# Minibinder variants against a glyoxalase-like protein

The target was a glyoxalase-like domain-containing protein from Actinomycetes.

Target sequence: MVRGSRLDQVCVDVPASAFDGEVAFWSTLLDGWESRPGSRAEFHVVEPPPGLPVRLLLQRLDEERPASAHLDLACADVPATRARHEEFGAAFVAAFPGWTAMRDPAGGTYCLTTRAPATGGRRG

Starting binder: DPLEIQLRLADRALQMAGSDEEADLLRALVERARRHARAVREGAPREEIESARRDTLEFLERYKGRAPSLAAFYRFIKATS

The two are predicted to dock like this:
Amino acid sequence: MVRGSRLDQVCVDVPASAFDGEVAFWSTLLDGWESRPGSRAEFHVVEPPPGLPVRLLLQRLDEERPASAHLDLACADVPATRARHEEFGAAFVAAFPGWTAMRDPAGGTYCLTTRAPATGGRRG
Amino acid sequence: DPLEIQLRLADRALQMAGSDEEADLLRALVERARRHARAVREGAPREEIESARRDTLEFLERYKGRAPSLAAFYRFIKATS
């Protein structure tokens, strides 16, 4: 049982030259999902059907960098979740209002966000 | 790579911005951080790299009180420098 945290969102940062194509790609292949613009021009959201817990967020970068993806975990108690993850080899990177950046044991970056209203504190 | 992490954090902070003012400030931060990272990646003269780094820090010192995310970013930079 996952206590106080869940996989909430996959966030993909996409270079501007590829952004429209990436939106079209995921919007087409995630059949039954609602594709919509985010709250700002650089965001696009692909929302799951009701009952599925994970959404896709695409962010257009202003600069040409390789695309990358990051996991967001919605957490009821971010400090406690961080401590738990650190016991299993994660490393703290930085704390921001509403989100904490972590590094997994392989060096991948992921984020802990508040659970309630965890998705409400995020744009798109 | 500290500069890559810095850029990822700045992009993420922009994604999480809660107001248009915060988003505008974070875009200005991202522009400065990208210029600094590009100068390092492309092997620019040392004085140009230091100028770009200083511009980023001065921006943060000036505006960190305007948004909590900028204050958090400033703390991150100070902790890793």
């Amino acid at each position: 049982m996952v206590r106080g945290s869940r996989l909430d969102q996959v966030c993909v940062d996409v270079p501007a030259s590829a952004f429209d194509g990436e939106v079209a790609f995921w919007s087409t292949l995630l059949d039954g999902w609602e594709s919509r613009p985010g709250s700002r021009a650089e965001f696009h959201v692909v929302e799951p059907p009701p009952g599925l817990p994970v959404r896709l967020l695409l962010q257009r970068l202003d600069e040409e960098r390789p695309a990358s993806a990051h996991l967001d975990l919605a957490c009821a108690d971010v400090p406690a979740t961080r401590a738990r993850h650190e016991e299993f080899g994660a490393a703290f990177v930085a704390a921001f209002p509403g989100w904490t950046a972590m590094r997994d044991p392989a060096g991948g970056t992921y984020c802990l966000t508040t659970r309630a209203p965890a998705t409400g504190g995020r744009r798109g | 790579d500290p500069l890559e992490i810095q850029l990822r954090l700045a992009d993420r902070a922009l994604q999480m911005a809660g107001s248009d003012e915060e988003a505008d400030l974070l875009r200005a931060l991202v522009e400065r951080a990208r210029r600094h990272a590009r100068a390092v990646r492309e092997g620019a003269p040392r004085e140009e790299i230091e100028s770009a780094r200083r511009d980023t820090l001065e921006f943060l010192e000036r505006y960190k009180g305007r948004a909590p995310s900028l204050a958090a970013f400033y703390r991150f930079i100070k902790a890793t420098s």

All structures and binding changes were predicted computationally, and none was confirmed by measurement.

## Helix 1 and the loop that follows it

Round 1 suggested that S19Y, placed in the starting binder, was highly unfavorable to predicted binding. Binder Ser19, in the loop after helix 1, had made a backbone hydrogen bond with target Arg40. The variant had no reliable pose, perhaps because this loop could not accommodate a bulky ring. The edit was dropped.

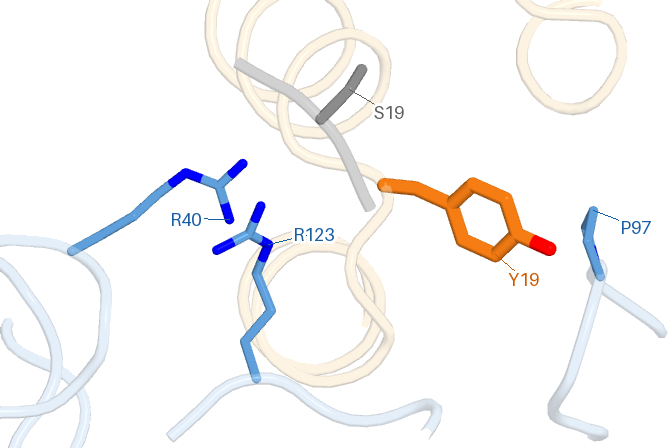
S19Y overlaid on the earlier pose near target Arg40, Pro97 and Arg123, with the old side chain gray, the new one orange and target residues blue. These views use one predicted model apiece and draw its polar contacts as dashes; only those that persist from model to model count as bonds in the text.

For the binder carrying I5F and S19D in round 2, predicted association was strongly disfavored relative to the start. Binder Ile5, on helix 1, had only grazed target Val93 and Arg103. No dependable pose emerged to show which edit was responsible, and neither was kept.

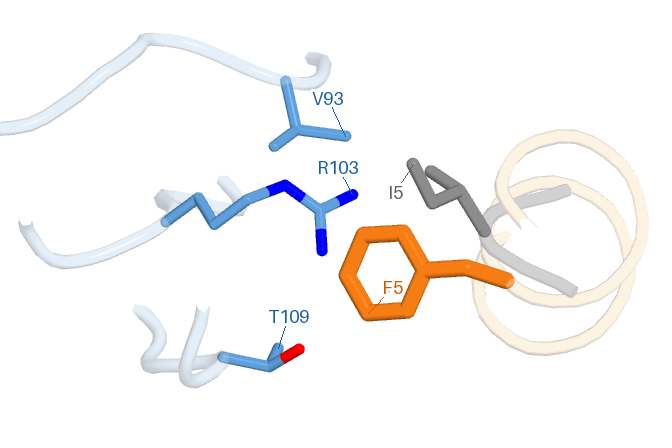
I5F beside target Val93, Arg103 and Thr109.

In round 3, our model suggested that R8K left recognition of the target about the same. Binder Arg8 had hydrogen-bonded to target Ser68 and rested against His70, whereas lysine held no lasting contact. Gains elsewhere, including a hydrogen bond from binder Gln15 to target Asp72, may have compensated. The start remained the best design so far.

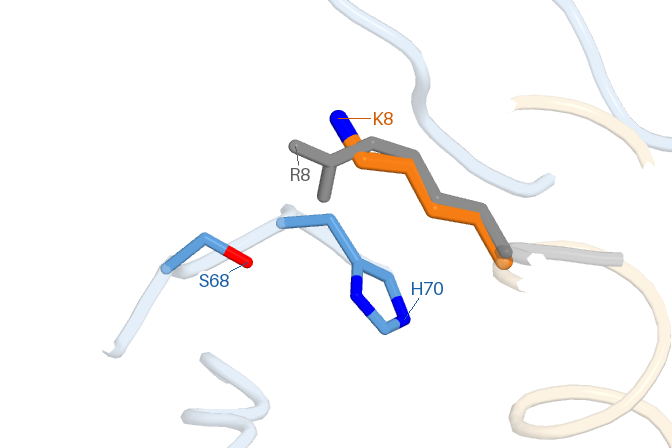
R8K with target Ser68 and His70.

With S19D and D20Y in round 4, predicted binding suffered greatly, and the pair was dropped. Tyrosine removed the charge behind binder Asp20's salt bridge to target Arg40, and the pose became uncertain. Every variant replacing binder Ser19 fared badly, hinting that serine suited the loop, although S19D was never tested alone.

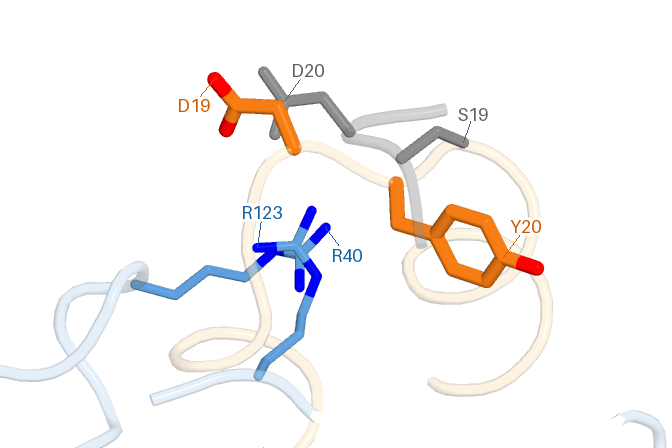
S19D and D20Y overlaid on the earlier pose, with target Arg40 and Arg123.

## The helical face and the target's strands

In round 5, I5M and R12K together seemed highly favorable to predicted binding. Binder Met5 settled against target Val93, which isoleucine had only brushed. Binder Lys12 kept arginine's salt bridge to target Asp72 and its contacts with Trp99 and Cys111, and added a hydrogen bond to His70. Binder Leu14 also met target Glu42, and binder Gln15 hydrogen-bonded to target Gln9. A flexible methionine or a smaller charged group may have let the helix seat better. The pair became the best design so far.

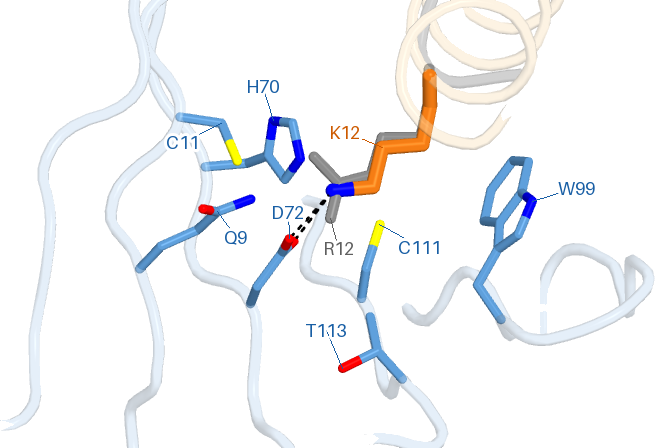
R12K among target His70, Asp72, Trp99, Cys111 and their neighbors.

For the round 6 binder, carrying L7P and A23Q, modelled association was strongly disfavored relative to the best design so far. Binder Leu7 had leaned on target Arg65, which proline scarcely reached, while binder Gln23 preserved alanine's contact with target Arg40. Binder Met5 shifted from target Val93 to Arg103. Proline lacks the amide hydrogen a helix uses and may have distorted helix 1, but its effect was not isolated. Both edits were discarded.

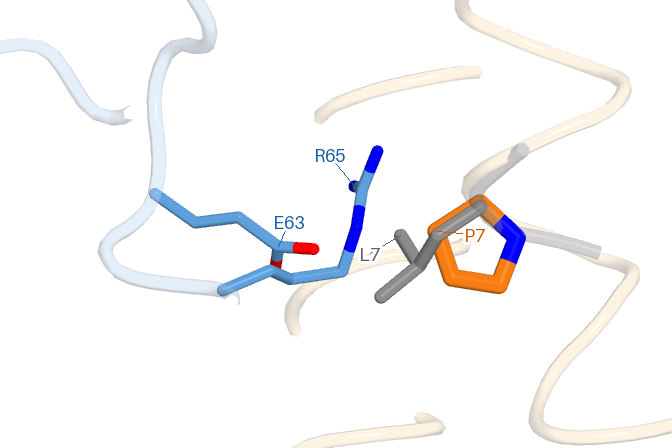
L7P near target Glu63 and Arg65.

Our model suggested that P68E, in round 7, had little effect on recognition. Either residue at this helix 4 position lay against target Pro97, and the added charge found no partner. The binder kept Pro68.

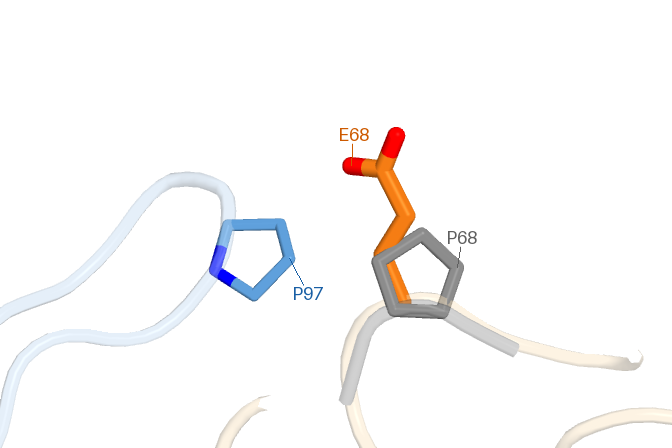
P68E next to target Pro97.

As for A13M and Q15L in round 8, computed binding suffered severely. Binder Ala13 had just skimmed target Trp99, while binder Gln15 had hydrogen-bonded to target Gln9 and nestled against Phe43 and Leu57. Methionine may have crowded the interface, and leucine's side chain cannot hydrogen-bond, but no trustworthy pose distinguished these explanations. Neither edit was kept.

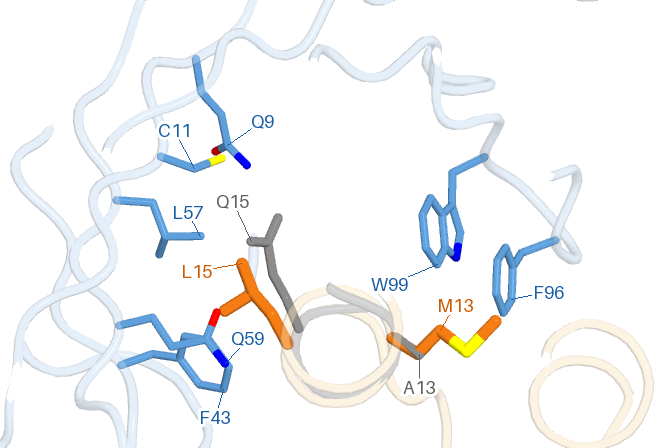
A13M and Q15L overlaid on the earlier pose, with target residues including Gln9, Phe43, Leu57 and Trp99.

In round 9, K12G appeared highly unfavorable to predicted binding and was rejected. Glycine removed the side chain that had engaged target His70, Asp72, Trp99 and Cys111, and the binder could no longer be placed reliably. Binder Lys12 therefore looked like an anchor, though glycine may also have loosened the helix.

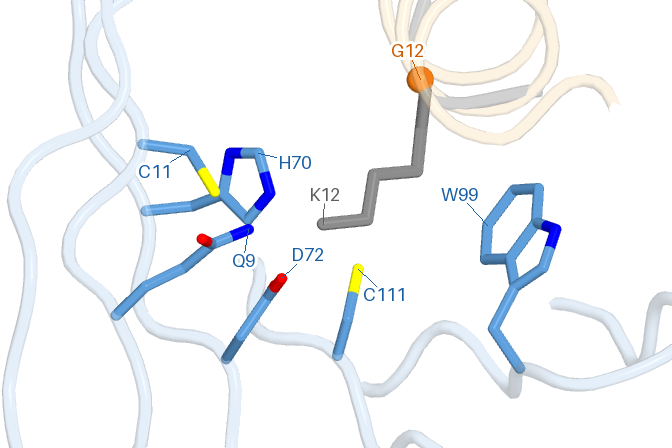
K12G overlaid on the earlier pose, with target residues including His70, Asp72, Trp99 and Cys111.

For the binder carrying R8F and L14Y in round 10, predicted association was favored over the best design so far. Binder Arg8 had by then only grazed target Thr109, whereas phenylalanine lay against His70, Thr109 and Cys111. Binder Tyr14 extended leucine's contact with target Glu42 to Arg40 and Phe43, and hydrogen-bonded to Glu42. The rings plausibly covered these surfaces better, though their contributions were not separated. Both edits were carried forward, despite losing the hydrogen bonds from the backbone of binder Ala17 and Ser19 to target Arg40, and from binder Gln15 to target Gln9.

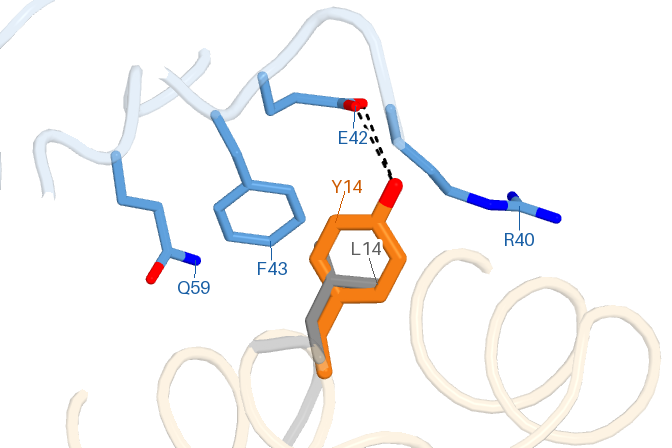
L14Y with target Arg40, Glu42, Phe43 and Gln59.

## The target's charged loop

In round 11, our model suggested that D11R enhanced recognition. Binder Asp11 had made a salt bridge with target Arg65 and a backbone hydrogen bond with Gln59. Arginine instead lay along target Leu61 and formed salt bridges with Asp62 and Glu63, while binder Glu4 paired with target Arg65. Reaching the acidic residues apparently outweighed the nearby positive charge of Arg65. This became the best design so far.

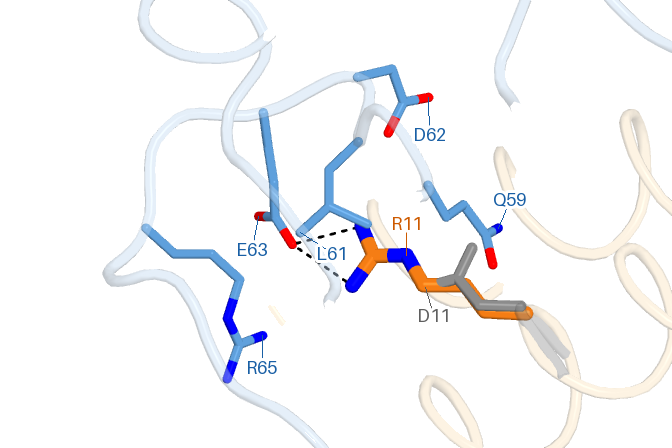
D11R with target Gln59, Leu61, Asp62, Glu63 and Arg65.

With R41H in round 12, predicted binding was essentially unaffected. Binder Arg41, on helix 2, had formed a salt bridge with target Glu63 while sitting near Arg65. Histidine made no persistent contact, so the lost attraction and relieved repulsion may have cancelled. The edit was not adopted.

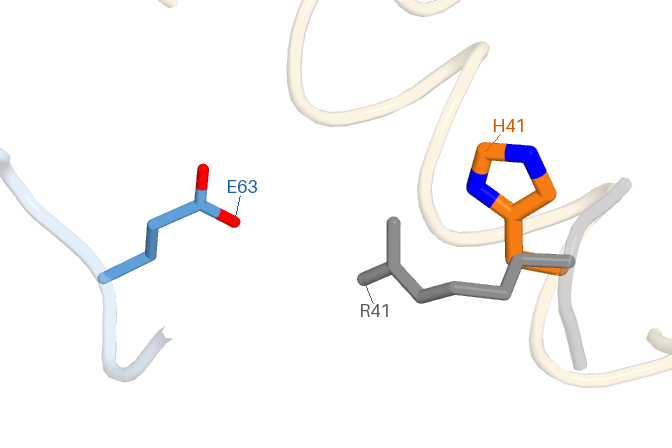
R41H near target Glu63.

In round 13, R41L seemed inconsequential for modelled binding. Leucine also gave up the bridge to target Glu63 without replacing it, suggesting that this position contributed little overall. The binder retained Arg41.

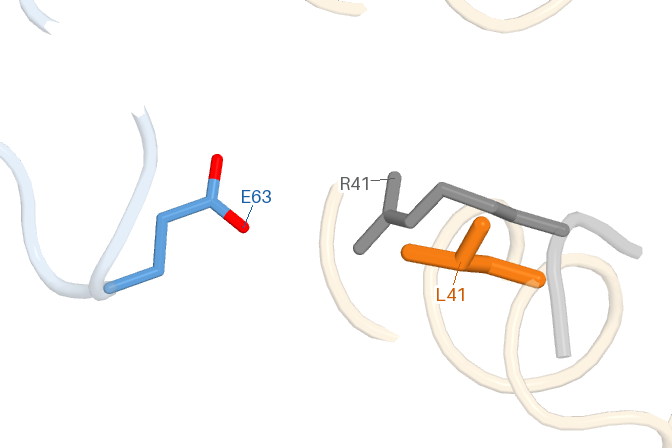
R41L near target Glu63.

## The target's aromatic patch and the interface rim

For the binder carrying P68M in round 14, predicted association was on par with the best design so far. Methionine touched target Pro97 as proline and glutamate had, suggesting an undemanding site. An added hydrogen bond from binder Tyr14 to target Arg40 brought no evident benefit, and the edit was set aside.

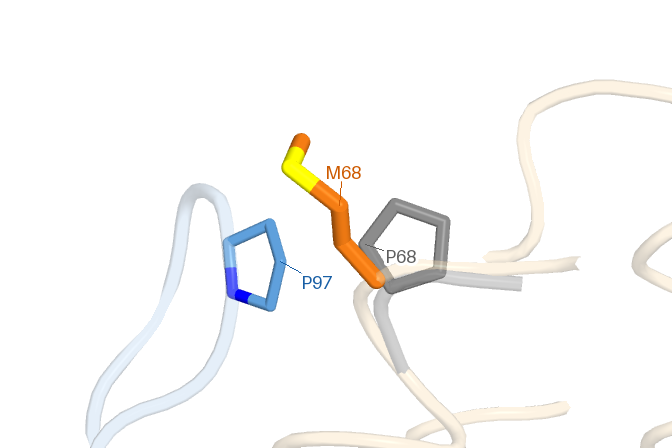
P68M beside target Pro97.

Our model suggested that R11Y and A13I, in round 15, greatly hindered recognition, leaving no credible pose. Tyrosine could not reproduce binder Arg11's salt bridges to target Asp62 and Glu63, and isoleucine added bulk where binder Ala13 had met target Phe96. Either could explain the result, and both were dropped.

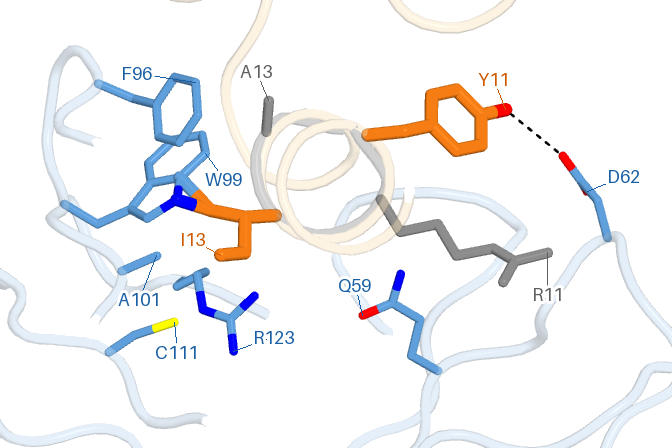
R11Y and A13I with target residues including Gln59, Asp62, Phe96 and Trp99.

As for A17D and S69Y in round 16, computed binding suffered sharply, and neither was kept. Binder Ala17, in the loop, had lightly touched target Arg40, and binder Ser69, on helix 4, had brushed target Phe96 and Pro97. These faint contacts did not explain the loss, and the variant's pose was unresolved.

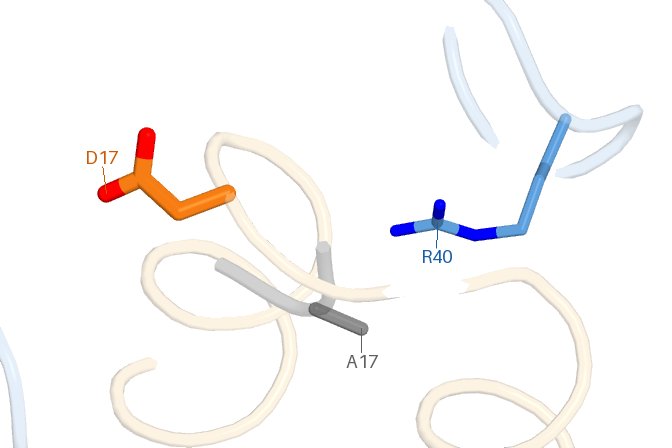
A17D overlaid on the earlier pose near target Arg40.

In round 17, E31R appeared inconsequential for predicted binding and was not adopted. Both side chains on helix 2 hardly reached target Asp62, probably too little for the charge reversal to matter.

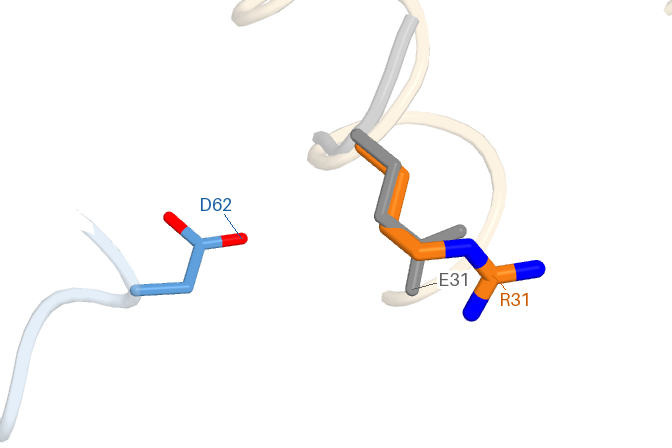
E31R near target Asp62.

For the binder carrying F8I and F73Q in round 18, modelled association was strongly disfavored, with no reliable pose. The edits removed binder Phe8's ring from target His70, Thr109 and Cys111, and binder Phe73's ring from target Phe96. Lost aromatic packing at either site could have been responsible. Both phenylalanines stayed.

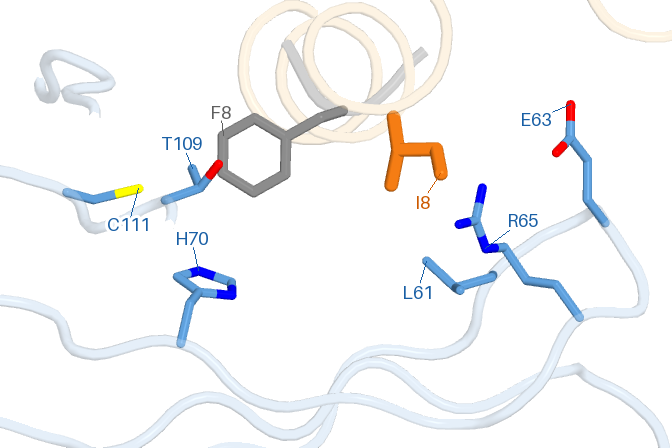
F8I with target residues including His70, Thr109 and Cys111.

In round 19, our model suggested that F73W did not appreciably affect recognition. Tryptophan rested on target Phe96 as phenylalanine had, and binder Met16 gained a contact with target Thr113. Either ring apparently sufficed, and the edit was not carried forward.

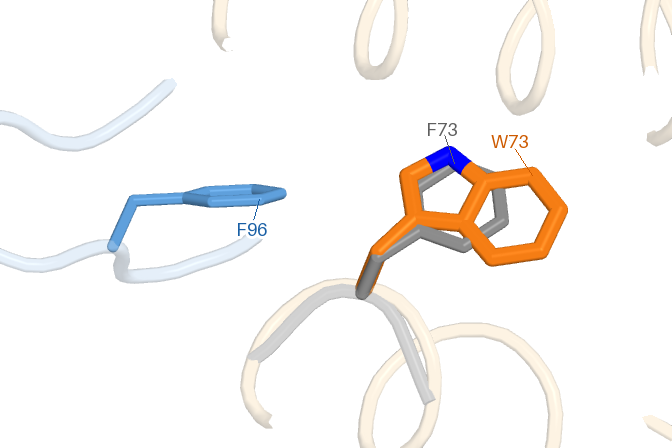
F73W against target Phe96.

## The whole interface

The best design overall came from round 11 and carried I5M, R8F, D11R, R12K and L14Y. Its predicted binding ranked far above the start's, and its interface was modelled with confidence.

Final binder: DPLEMQLFLARKAYQMAGSDEEADLLRALVERARRHARAVREGAPREEIESARRDTLEFLERYKGRAPSLAAFYRFIKATS

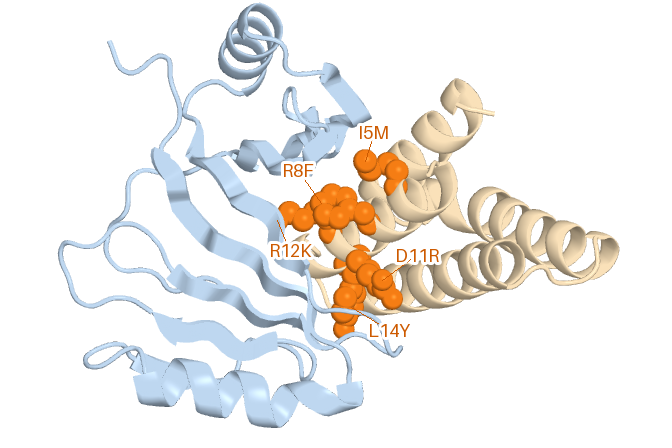
The final complex, with the target pale blue, the binder pale orange and side chains that differ from the start as orange spheres.

The predictions favored an interface carried by binder helix 1, with Lys12 reaching target Asp72 and His70, and Arg11 reaching target Asp62 and Glu63. Around these charges they favored a flexible nonpolar Met5 against target Val93, and aromatic rings at binder positions 8 and 14, facing target His70 and Phe43 respectively. Of the retained edits, only D11R was tested alone. Binder Leu9, Met16, Phe73 and Phe76 supplied nonpolar cover for the target surface around Val93, Phe96 and Trp99, while binder positions 31, 41 and 68 tolerated the replacements tried.

The predictions argued against glycine at binder position 12 and tyrosine at 19. Less certainly, because the edits came in pairs, they favored keeping proline out of the middle of helix 1, leaving binder positions 13, 17 and 69 small, preserving Gln15 and Asp20, and retaining aromatic side chains at 8 and 73.